# Mutating an antibody Fv against a cyclophilin-like domain

The target is a cyclophilin-like domain-containing protein from Bacillota, possibly just one domain of it.

Target sequence: MPAAEQLVRVTDSQGTTLTLHLNGSPAAKDLCAQLPLDIAVENYSTNEKIFYPPKKLNTADTPMAKPKVGMVAYYAPWDDVVLFYAPLNGGELYELGYVEEDAGQIEKLSGTLHIEQVHP

Starting Fv: VH: EVQLEESGPELVKPGASVKISCKASGYTLDDFLTNWLRQKPGQGLEWIGWVWLGVSNYNEKFKDKATLTADTSSSIVYMHLSSLTSDDNAVYFCTRAALFQSFDYWGEGTLLTVSS VL: DILMTQTPLSLPVSLGDQASISCRSSQSLLFQNGINPLEWYLQKPGQSPTLLIYKASDRYSGVPDRFSGSGSGTDFTLKISRVEAEDLGVYYCFQDRNGPLTFGAGTKLEVK

Folding the sequences together gives this model.
Amino acid sequence: MPAAEQLVRVTDSQGTTLTLHLNGSPAAKDLCAQLPLDIAVENYSTNEKIFYPPKKLNTADTPMAKPKVGMVAYYAPWDDVVLFYAPLNGGELYELGYVEEDAGQIEKLSGTLHIEQVHP
Amino acid sequence: EVQLEESGPELVKPGASVKISCKASGYTLDDFLTNWLRQKPGQGLEWIGWVWLGVSNYNEKFKDKATLTADTSSSIVYMHLSSLTSDDNAVYFCTRAALFQSFDYWGEGTLLTVSS
Amino acid sequence: DILMTQTPLSLPVSLGDQASISCRSSQSLLFQNGINPLEWYLQKPGQSPTLLIYKASDRYSGVPDRFSGSGSGTDFTLKISRVEAEDLGVYYCFQDRNGPLTFGAGTKLEVK
Repeated sequence: MPAAEQLVRVTDSQGTTLTLHLNGSPAAKDLCAQLPLDIAVENYSTNEKIFYPPKKLNTADTPMAKPKVGMVAYYAPWDDVVLFYAPLNGGELYELGYVEEDAGQIEKLSGTLHIEQVHP
Repeated sequence: EVQLEESGPELVKPGASVKISCKASGYTLDDFLTNWLRQKPGQGLEWIGWVWLGVSNYNEKFKDKATLTADTSSSIVYMHLSSLTSDDNAVYFCTRAALFQSFDYWGEGTLLTVSS
Repeated sequence: DILMTQTPLSLPVSLGDQASISCRSSQSLLFQNGINPLEWYLQKPGQSPTLLIYKASDRYSGVPDRFSGSGSGTDFTLKISRVEAEDLGVYYCFQDRNGPLTFGAGTKLEVK
């Protein structure tokens, strides 16, 4: 069997914790290869939390989907990883996975994140 | 050709409700947020909220006044305004926004007049 | 809420003049990637607004290059190098950095 999904824990400086379920795509693997990270998160508009991985993600053979609440995505023009806490308009994004927690937990995320791979 | 066509002017009595429509053509509603703005006579622009794929987000100021819905099969977005007073006299615009893009196409505006 | 403050509120010009409009935000609009989600709109009399500038300095398709936007963080400027009659109307700055999304009060560009 191919390798399973990767689990990533995100913790902000206020103790908000998210578990990301990342897919096996090249972009998701490139993100995981950069972990652990301590990196700022920013809010965008009315629906997103974003952060900028130090190295661009390889989007080849990476699935695309329309945004939905709880999606983890990569927006290549900005080189950012997006966590949606409310839906966003637009076309399809490179899908990296989903957030286990609900939109309210995503929306609380602020400050500096510690992002690390979770090994089962 | 991208176009947003709003319903025509509305003249209503205080306390009534109104439903304003915005028909999109030349693109798929699924790909864009449809936003609504208000412009009172001689004043600037205020953001009311947006609707996308059955989900809506509101400026808190309008949360009890406006309800936004979309019918993606007909490509029409609706704004329902309730409990109208003369304070609601304005032109109401629909406009679209793409992901990480601006309001690039606008409806012509719907004049709402609430007569006492 | 991010307050957008435009100055001046009224800007009388002669056609052919240079015009400059300021917009200040109560909070920085700057993303870590260097992008400012600051936009400029023109509303001509009796018309819907039209997009002129996005990302603080990028002209929208079909906008003449006599329009230029600049600035970052909290201070932004729209310049018109030679005002034409078709440029008259009200200019609004707009931010979509954070909700609620907000506009400046507008700057009316009018003939002296």

The site on the target includes a stretch from Ala40 to Tyr52, with Lys66, Pro67, Tyr75, helical Trp78 and the loop from Ala86 to Gly90. Numbering runs sequentially along each chain, with no antibody scheme. Binder residues are marked VH or VL. All structures and changes in binding here come from computation, and none was measured. Each step is compared with the working design, the best one up to that point.

1. What does VL Q32M do in CDR-L1? Predicted binding is stronger, and the mutation enters the working design. The glutamine lay against target Glu42 and Tyr52, with a backbone hydrogen bond to Glu42. Methionine preserves all this and also reaches target Ala40. A flexible, nonpolar side chain probably fits this strand surface better than an amide.

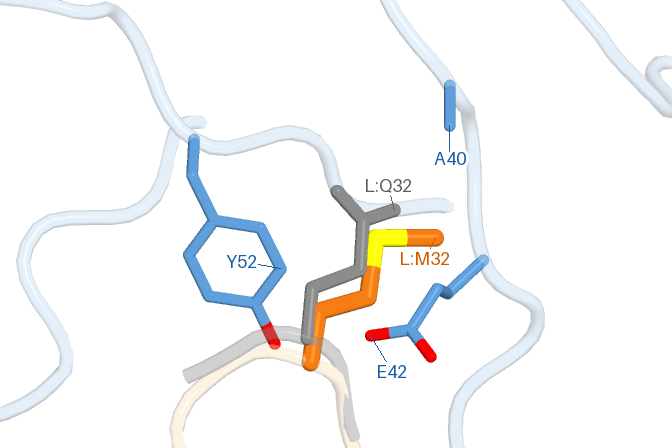
VL Q32M beside target Ala40, Glu42 and Tyr52, with the old side chain gray, the new one orange and target residues blue. Each close-up shows one of several predicted models, with close polar atoms joined by dashes; the discussion ignores those that don't recur across predictions.

2. How does VH L99E + VL R97V, one mutation in each CDR3, fare? It ranks far worse and is dropped. VH Leu99 only grazed target Asn89, whereas VL Arg97 made a salt bridge with target Glu42 and hydrogen bonds to the backbone of Asn43 and Ser45. The variant cannot be placed reliably. Losing the arginine is a plausible cause, but neither mutation is tested alone.

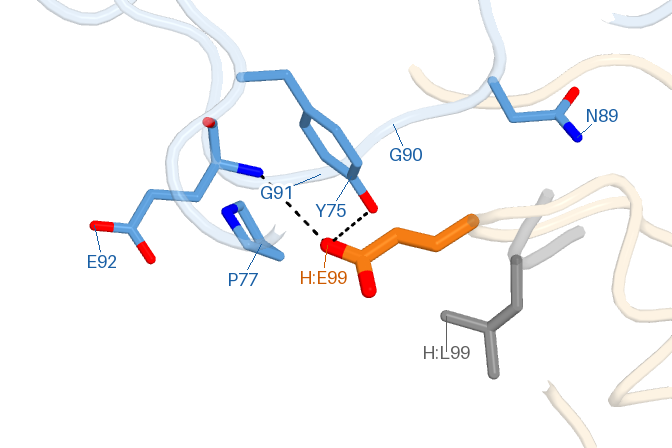
VH L99E with target Tyr75, Pro77 and Asn89 through Glu92.

3. What follows from VH L99K + VL F31L, in CDR-H3 and CDR-L1? Computed binding goes up, and both are kept. Where the leucine hardly met the target, VH Lys99 lies along target Tyr44, Tyr75, Trp78 and Leu88 and pairs its charge with Glu48. VL Leu31 retains the phenylalanine's contacts with target Tyr44 and Trp78, exchanging Ile50 for Glu42. VL Asn33 also gains a hydrogen bond to target Tyr52. Lysine may suit this mixed surface through its long hydrocarbon stem and charged tip, though the credit belongs to the pair.

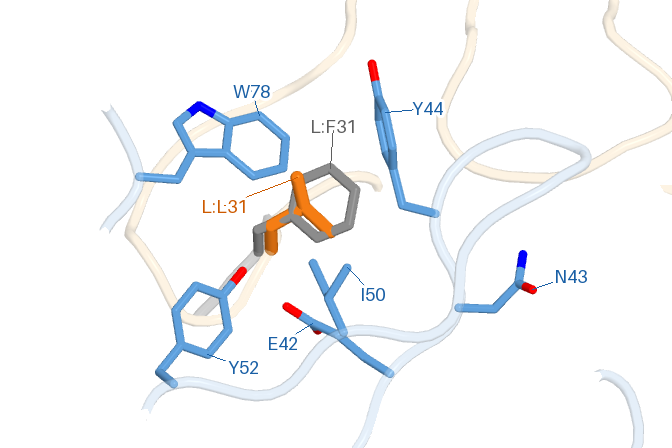
VL F31L among target Glu42, Asn43, Tyr44, Ile50, Tyr52 and Trp78.

4. Where does VL R97Y, in CDR-L3, leave the design? Far less likely to bind, by the model, so arginine stays. Tyrosine holds the backbone bond to target Ser45 but loses the Glu42 salt bridge and the bond to Asn43. Nearby VL Gly99 loses its own bond to Ser45. A neutral ring apparently cannot replace arginine's charged, hydrogen-bonding tip.

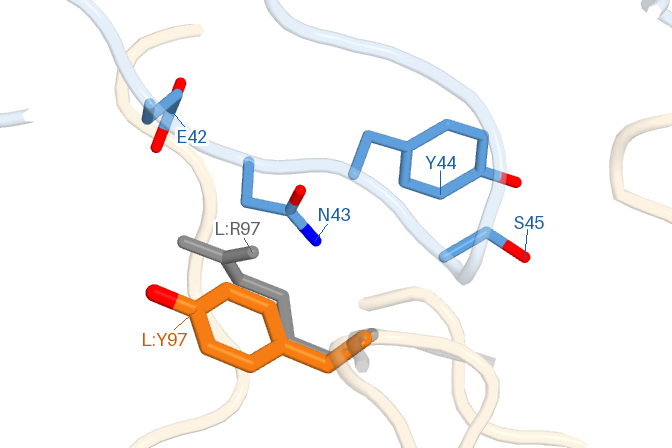
VL R97Y beside target Glu42, Asn43, Tyr44 and Ser45.

5. And VL R97H? It ranks worse and is set aside. Histidine gives up the same links to target Glu42 and Asn43, probably because it is short and mostly uncharged. VL Gly99 again loses its bond to target Ser45, but VL Asp96 gains a backbone bond there, which may explain why the drop is smaller than with tyrosine.

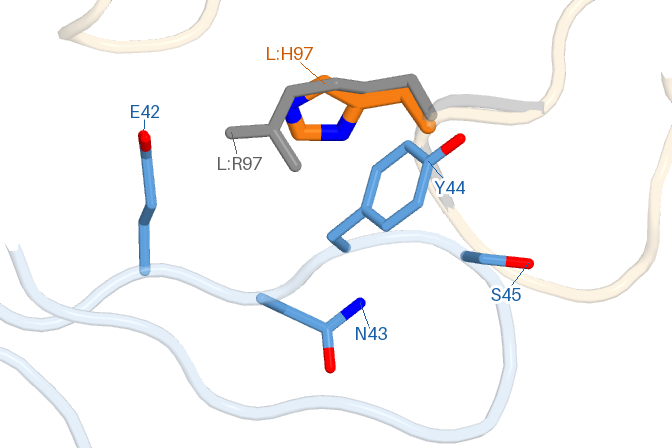
VL R97H beside target Glu42, Asn43, Tyr44 and Ser45.

6. What is the effect of VL L31F + M32A in CDR-L1? The predicted effect is negative, and neither is adopted. The restored phenylalanine regains target Ile50, while alanine loses methionine's packing against Ala40 and Glu42. The hydrogen bond from VL Asn33 to target Tyr52 also disappears, as does the contact of VL Pro37 with target Tyr44. Either mutation could have loosened the loop's fit.

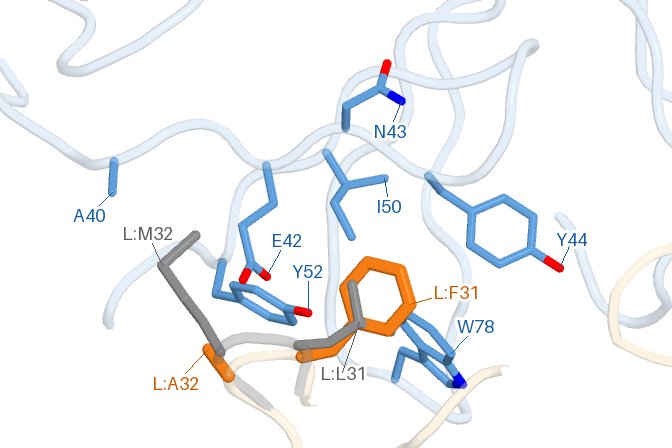
VL L31F + M32A with target Ala40, Glu42, Asn43, Tyr44, Ile50, Tyr52 and Trp78.

7. How does VL P37E + G99S, in CDR-L1 and CDR-L3, compare? Predicted binding is much weaker, and the pair is discarded. The proline rested on target Tyr44, and the glycine bonded to Ser45 backbone to backbone. No dependable binding pose emerges afterward. Both residues have unusual backbone preferences, so either replacement might distort its loop.

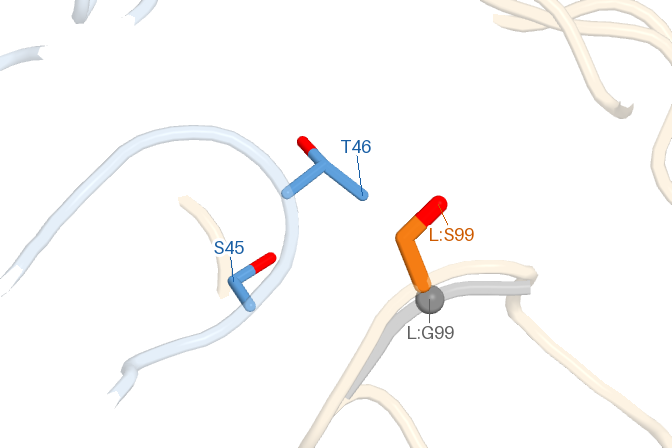
VL G99S near target Ser45 and Thr46.

8. What happens with VL N33L + D96K, in the same two loops? Computed binding falls sharply, so the working design stands. Leucine touches target Tyr52 and Trp78 but cannot make asparagine's hydrogen bond to Tyr52. Lysine reverses the aspartate's charge and now bonds to target Ser45 through the backbone. VH Lys99 slips off target Tyr44 and Trp78, and new hydrogen bonds from VH Phe100 and Gln101 evidently fail to compensate.

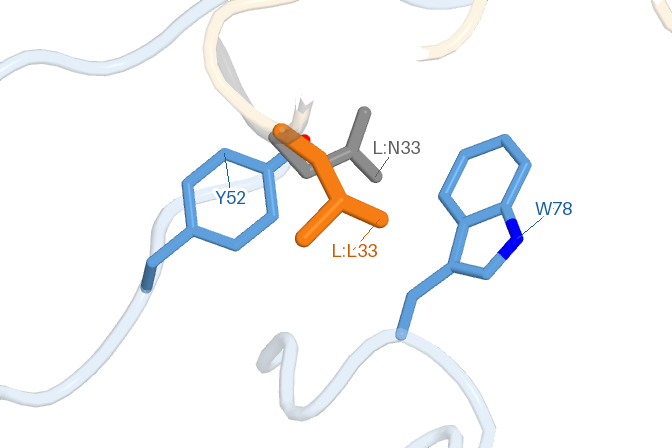
VL N33L beside target Tyr52 and Trp78.

9. What about VL N33E + R97S? This ranks far worse and goes no further. The asparagine bonded to target Tyr52 and the arginine to Glu42, Asn43 and Ser45, but the variant's placement is too uncertain to give contacts. Removing a positive charge while adding a negative one probably suits the region around target Glu42 poorly.

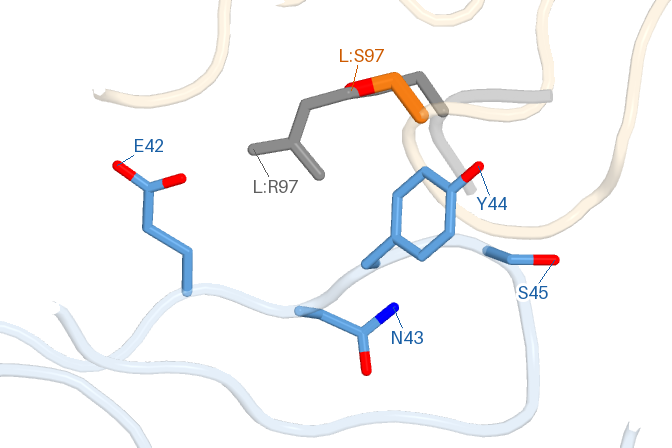
VL R97S beside target Glu42, Asn43, Tyr44 and Ser45.

10. How does VL L31A + R97Y turn out? The predicted effect is strongly negative, and both are left behind. Alanine removes most of the side chain that met target Glu42, Tyr44 and Trp78, and tyrosine removes the charge paired with Glu42. No trustworthy pose is found. Since VL R97Y was already very costly alone, this says little about alanine.

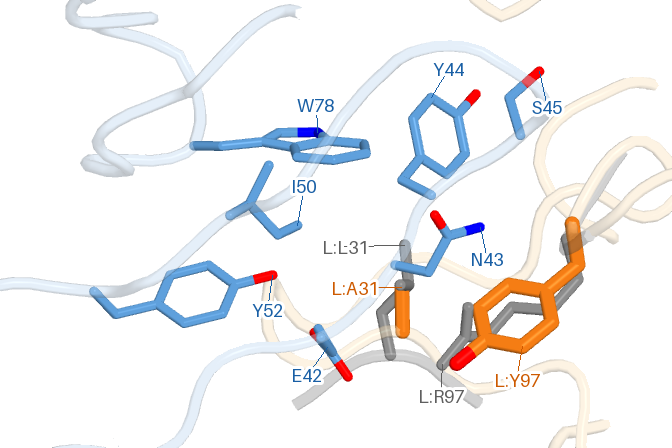
VL L31A + R97Y laid onto the earlier design's pose, with target Glu42 through Ser45, Ile50, Tyr52 and Trp78.

11. What does VL N33D do by itself? It makes the design much less likely to bind, by the model, and asparagine remains. Aspartate has nearly the same shape and still touches and hydrogen-bonds to target Tyr52, so the contacts do not explain the loss. Placing a charge against an aromatic surface, near a target glutamate, may be the cost.

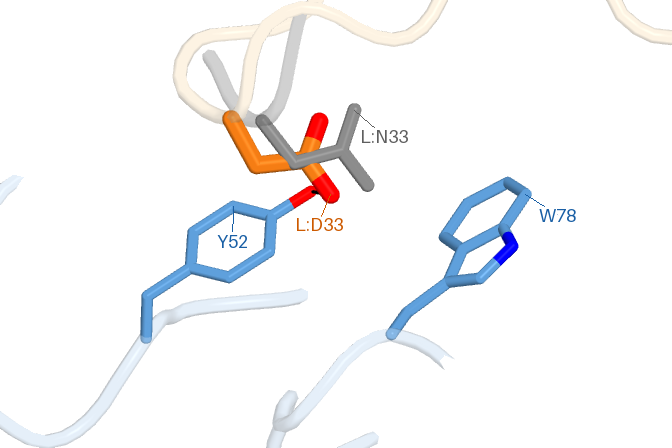
VL N33D beside target Tyr52 and Trp78.

12. What comes of VH F32Y in CDR-H1? Predicted binding is about the same, and phenylalanine is retained. Both rings only brush target Asn89, so the added hydroxyl seems to have little to work with.

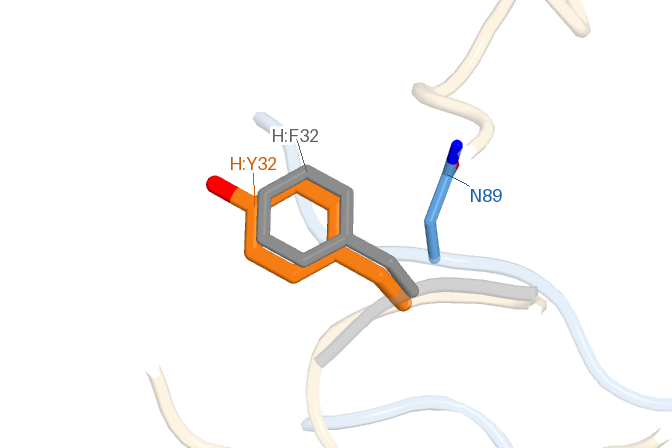
VH F32Y near target Asn89.

13. How does VL L31N perform in CDR-L1? It ranks far worse and is not carried forward. Leucine sat against target Glu42, Tyr44 and Trp78, while the asparagine variant yields no reliable complex. The two side chains are similar in size, which suggests that this largely aromatic patch prefers a nonpolar partner.

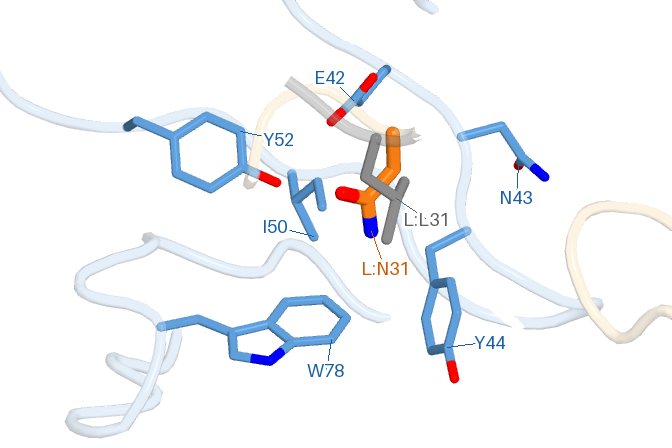
VL L31N laid onto the earlier design's pose, with target Glu42, Asn43, Tyr44, Ile50, Tyr52 and Trp78.

14. What does VH L33Q + W52Y bring to CDR-H1 and CDR-H2? Computed binding goes up markedly, and both join the working design. Glutamine rests on target Leu88, as leucine did. The tryptophan met only target Pro87, whereas VH Tyr52 spans Pro87, Leu88 and Asn89. VH Leu53 now reaches target Pro67, although VL Asp96 loses its bond to target Ser45. The smaller ring may let CDR-H2 settle closer, but the two mutations' shares are unknown.

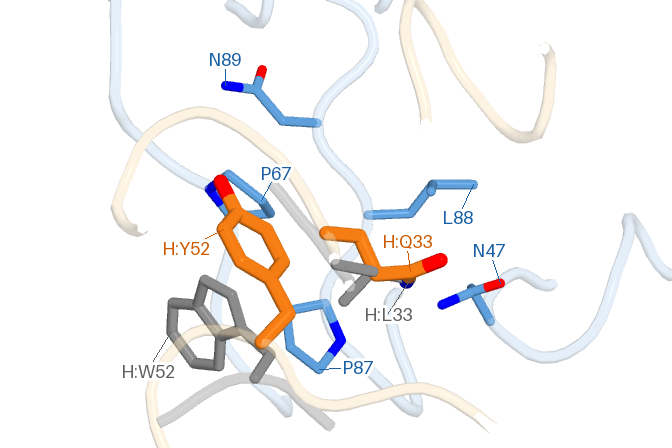
VH L33Q + W52Y with target Asn47, Pro67, Pro87, Leu88 and Asn89.

15. What results from VH D30I + VL L101T, in CDR-H1 and CDR-L3? Predicted binding is far weaker, and the pair is rejected. VH position 30 scarcely meets target Lys66 with either residue. Threonine, shorter and more polar than leucine, almost loses contact with target Thr46. Despite new hydrogen bonds elsewhere, VH Tyr52 leaves target Leu88 and Asn89 and VH Leu53 leaves Pro67, suggesting a shift of the whole Fv.

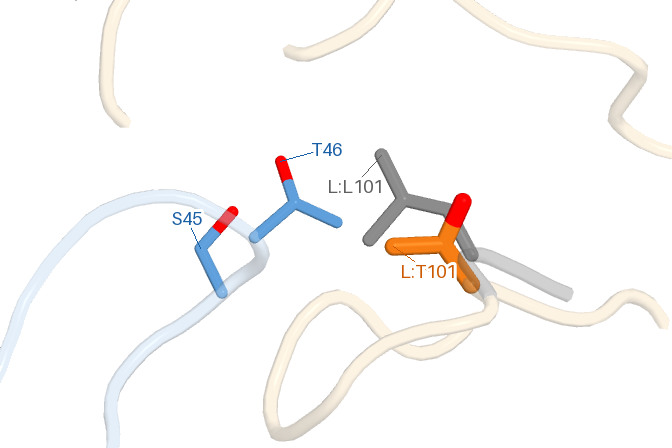
VL L101T near target Ser45 and Thr46.

16. Where does VH Q101N + VL M32L, in CDR-H3 and CDR-L1, land? It ranks about level, and the working design is unchanged. Both amides at VH position 101 merely skim target Tyr44, Ser45 and Leu88. VL Leu32 keeps methionine's contacts with target Glu42 and Tyr52 but misses Ala40, so that extra reach appears dispensable in this combination.

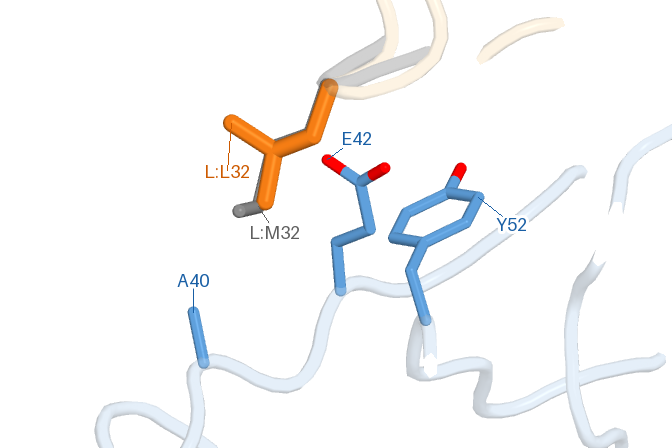
VL M32L beside target Ala40, Glu42 and Tyr52.

17. What is the outcome of VH D31H + L53P, in CDR-H1 and CDR-H2? The predicted effect is heavily negative, and neither is kept. Histidine touches target Lys66 but lacks the aspartate's salt bridge to it, and the backbone bond to Asn89 goes too. Proline loses leucine's contact with target Pro67, while VH Trp50 and Tyr52 lose packing along Pro87 to Asn89. The missing charge, a reshaped CDR-H2 or both could be responsible.

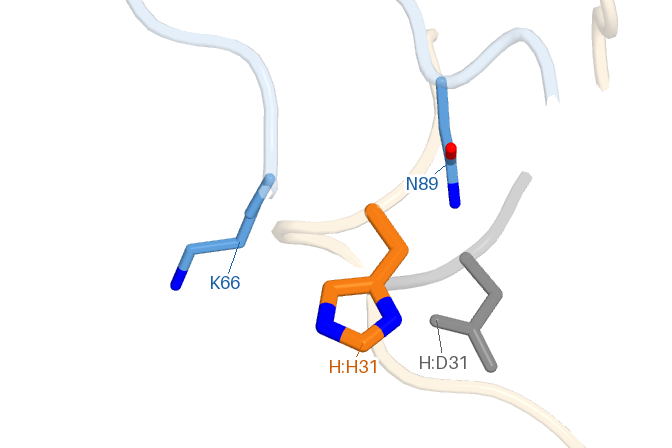
VH D31H near target Lys66 and Asn89.

The best design overall comes from step 14 and carries VH L33Q + W52Y + L99K and VL F31L + Q32M. It ranks far better than the start, and its interface is modelled with confidence.

Final Fv: VH: EVQLEESGPELVKPGASVKISCKASGYTLDDFQTNWLRQKPGQGLEWIGWVYLGVSNYNEKFKDKATLTADTSSSIVYMHLSSLTSDDNAVYFCTRAAKFQSFDYWGEGTLLTVSS VL: DILMTQTPLSLPVSLGDQASISCRSSQSLLLMNGINPLEWYLQKPGQSPTLLIYKASDRYSGVPDRFSGSGSGTDFTLKISRVEAEDLGVYYCFQDRNGPLTFGAGTKLEVK

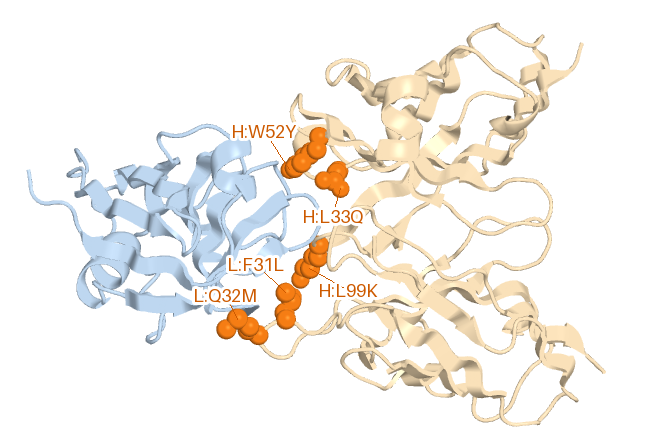
The final complex, with the target pale blue, the binder pale orange and side chains that differ from the start as orange spheres.

For this target, the predictions most clearly favor arginine at VL 97, pairing with target Glu42 while CDR-L3 hydrogen-bonds to Asn43 and Ser45. In CDR-L1 they favor nonpolar leucine at VL 31 against target Trp78, methionine or perhaps leucine at VL 32, and neutral asparagine at VL 33 to bond with target Tyr52.

On the heavy chain, the favored arrangement has VH Tyr52 and Gln33 on the target's Pro87 to Asn89 loop, VH Leu53 on Pro67 and VH Asp31 opposite Lys66. VH Lys99 arrived in a favorable pair, though its contacts are not evident in the final model. The evidence for these positions comes from paired mutations, as it does for keeping VL Pro37, Asp96, Gly99 and Leu101.

The predictions argue against replacing VL Arg97, making VL 31 polar, putting an acid at VL 33 or disturbing the packing of CDR-H2. Conservative changes at the fringe, such as VH F32Y, appear to offer little.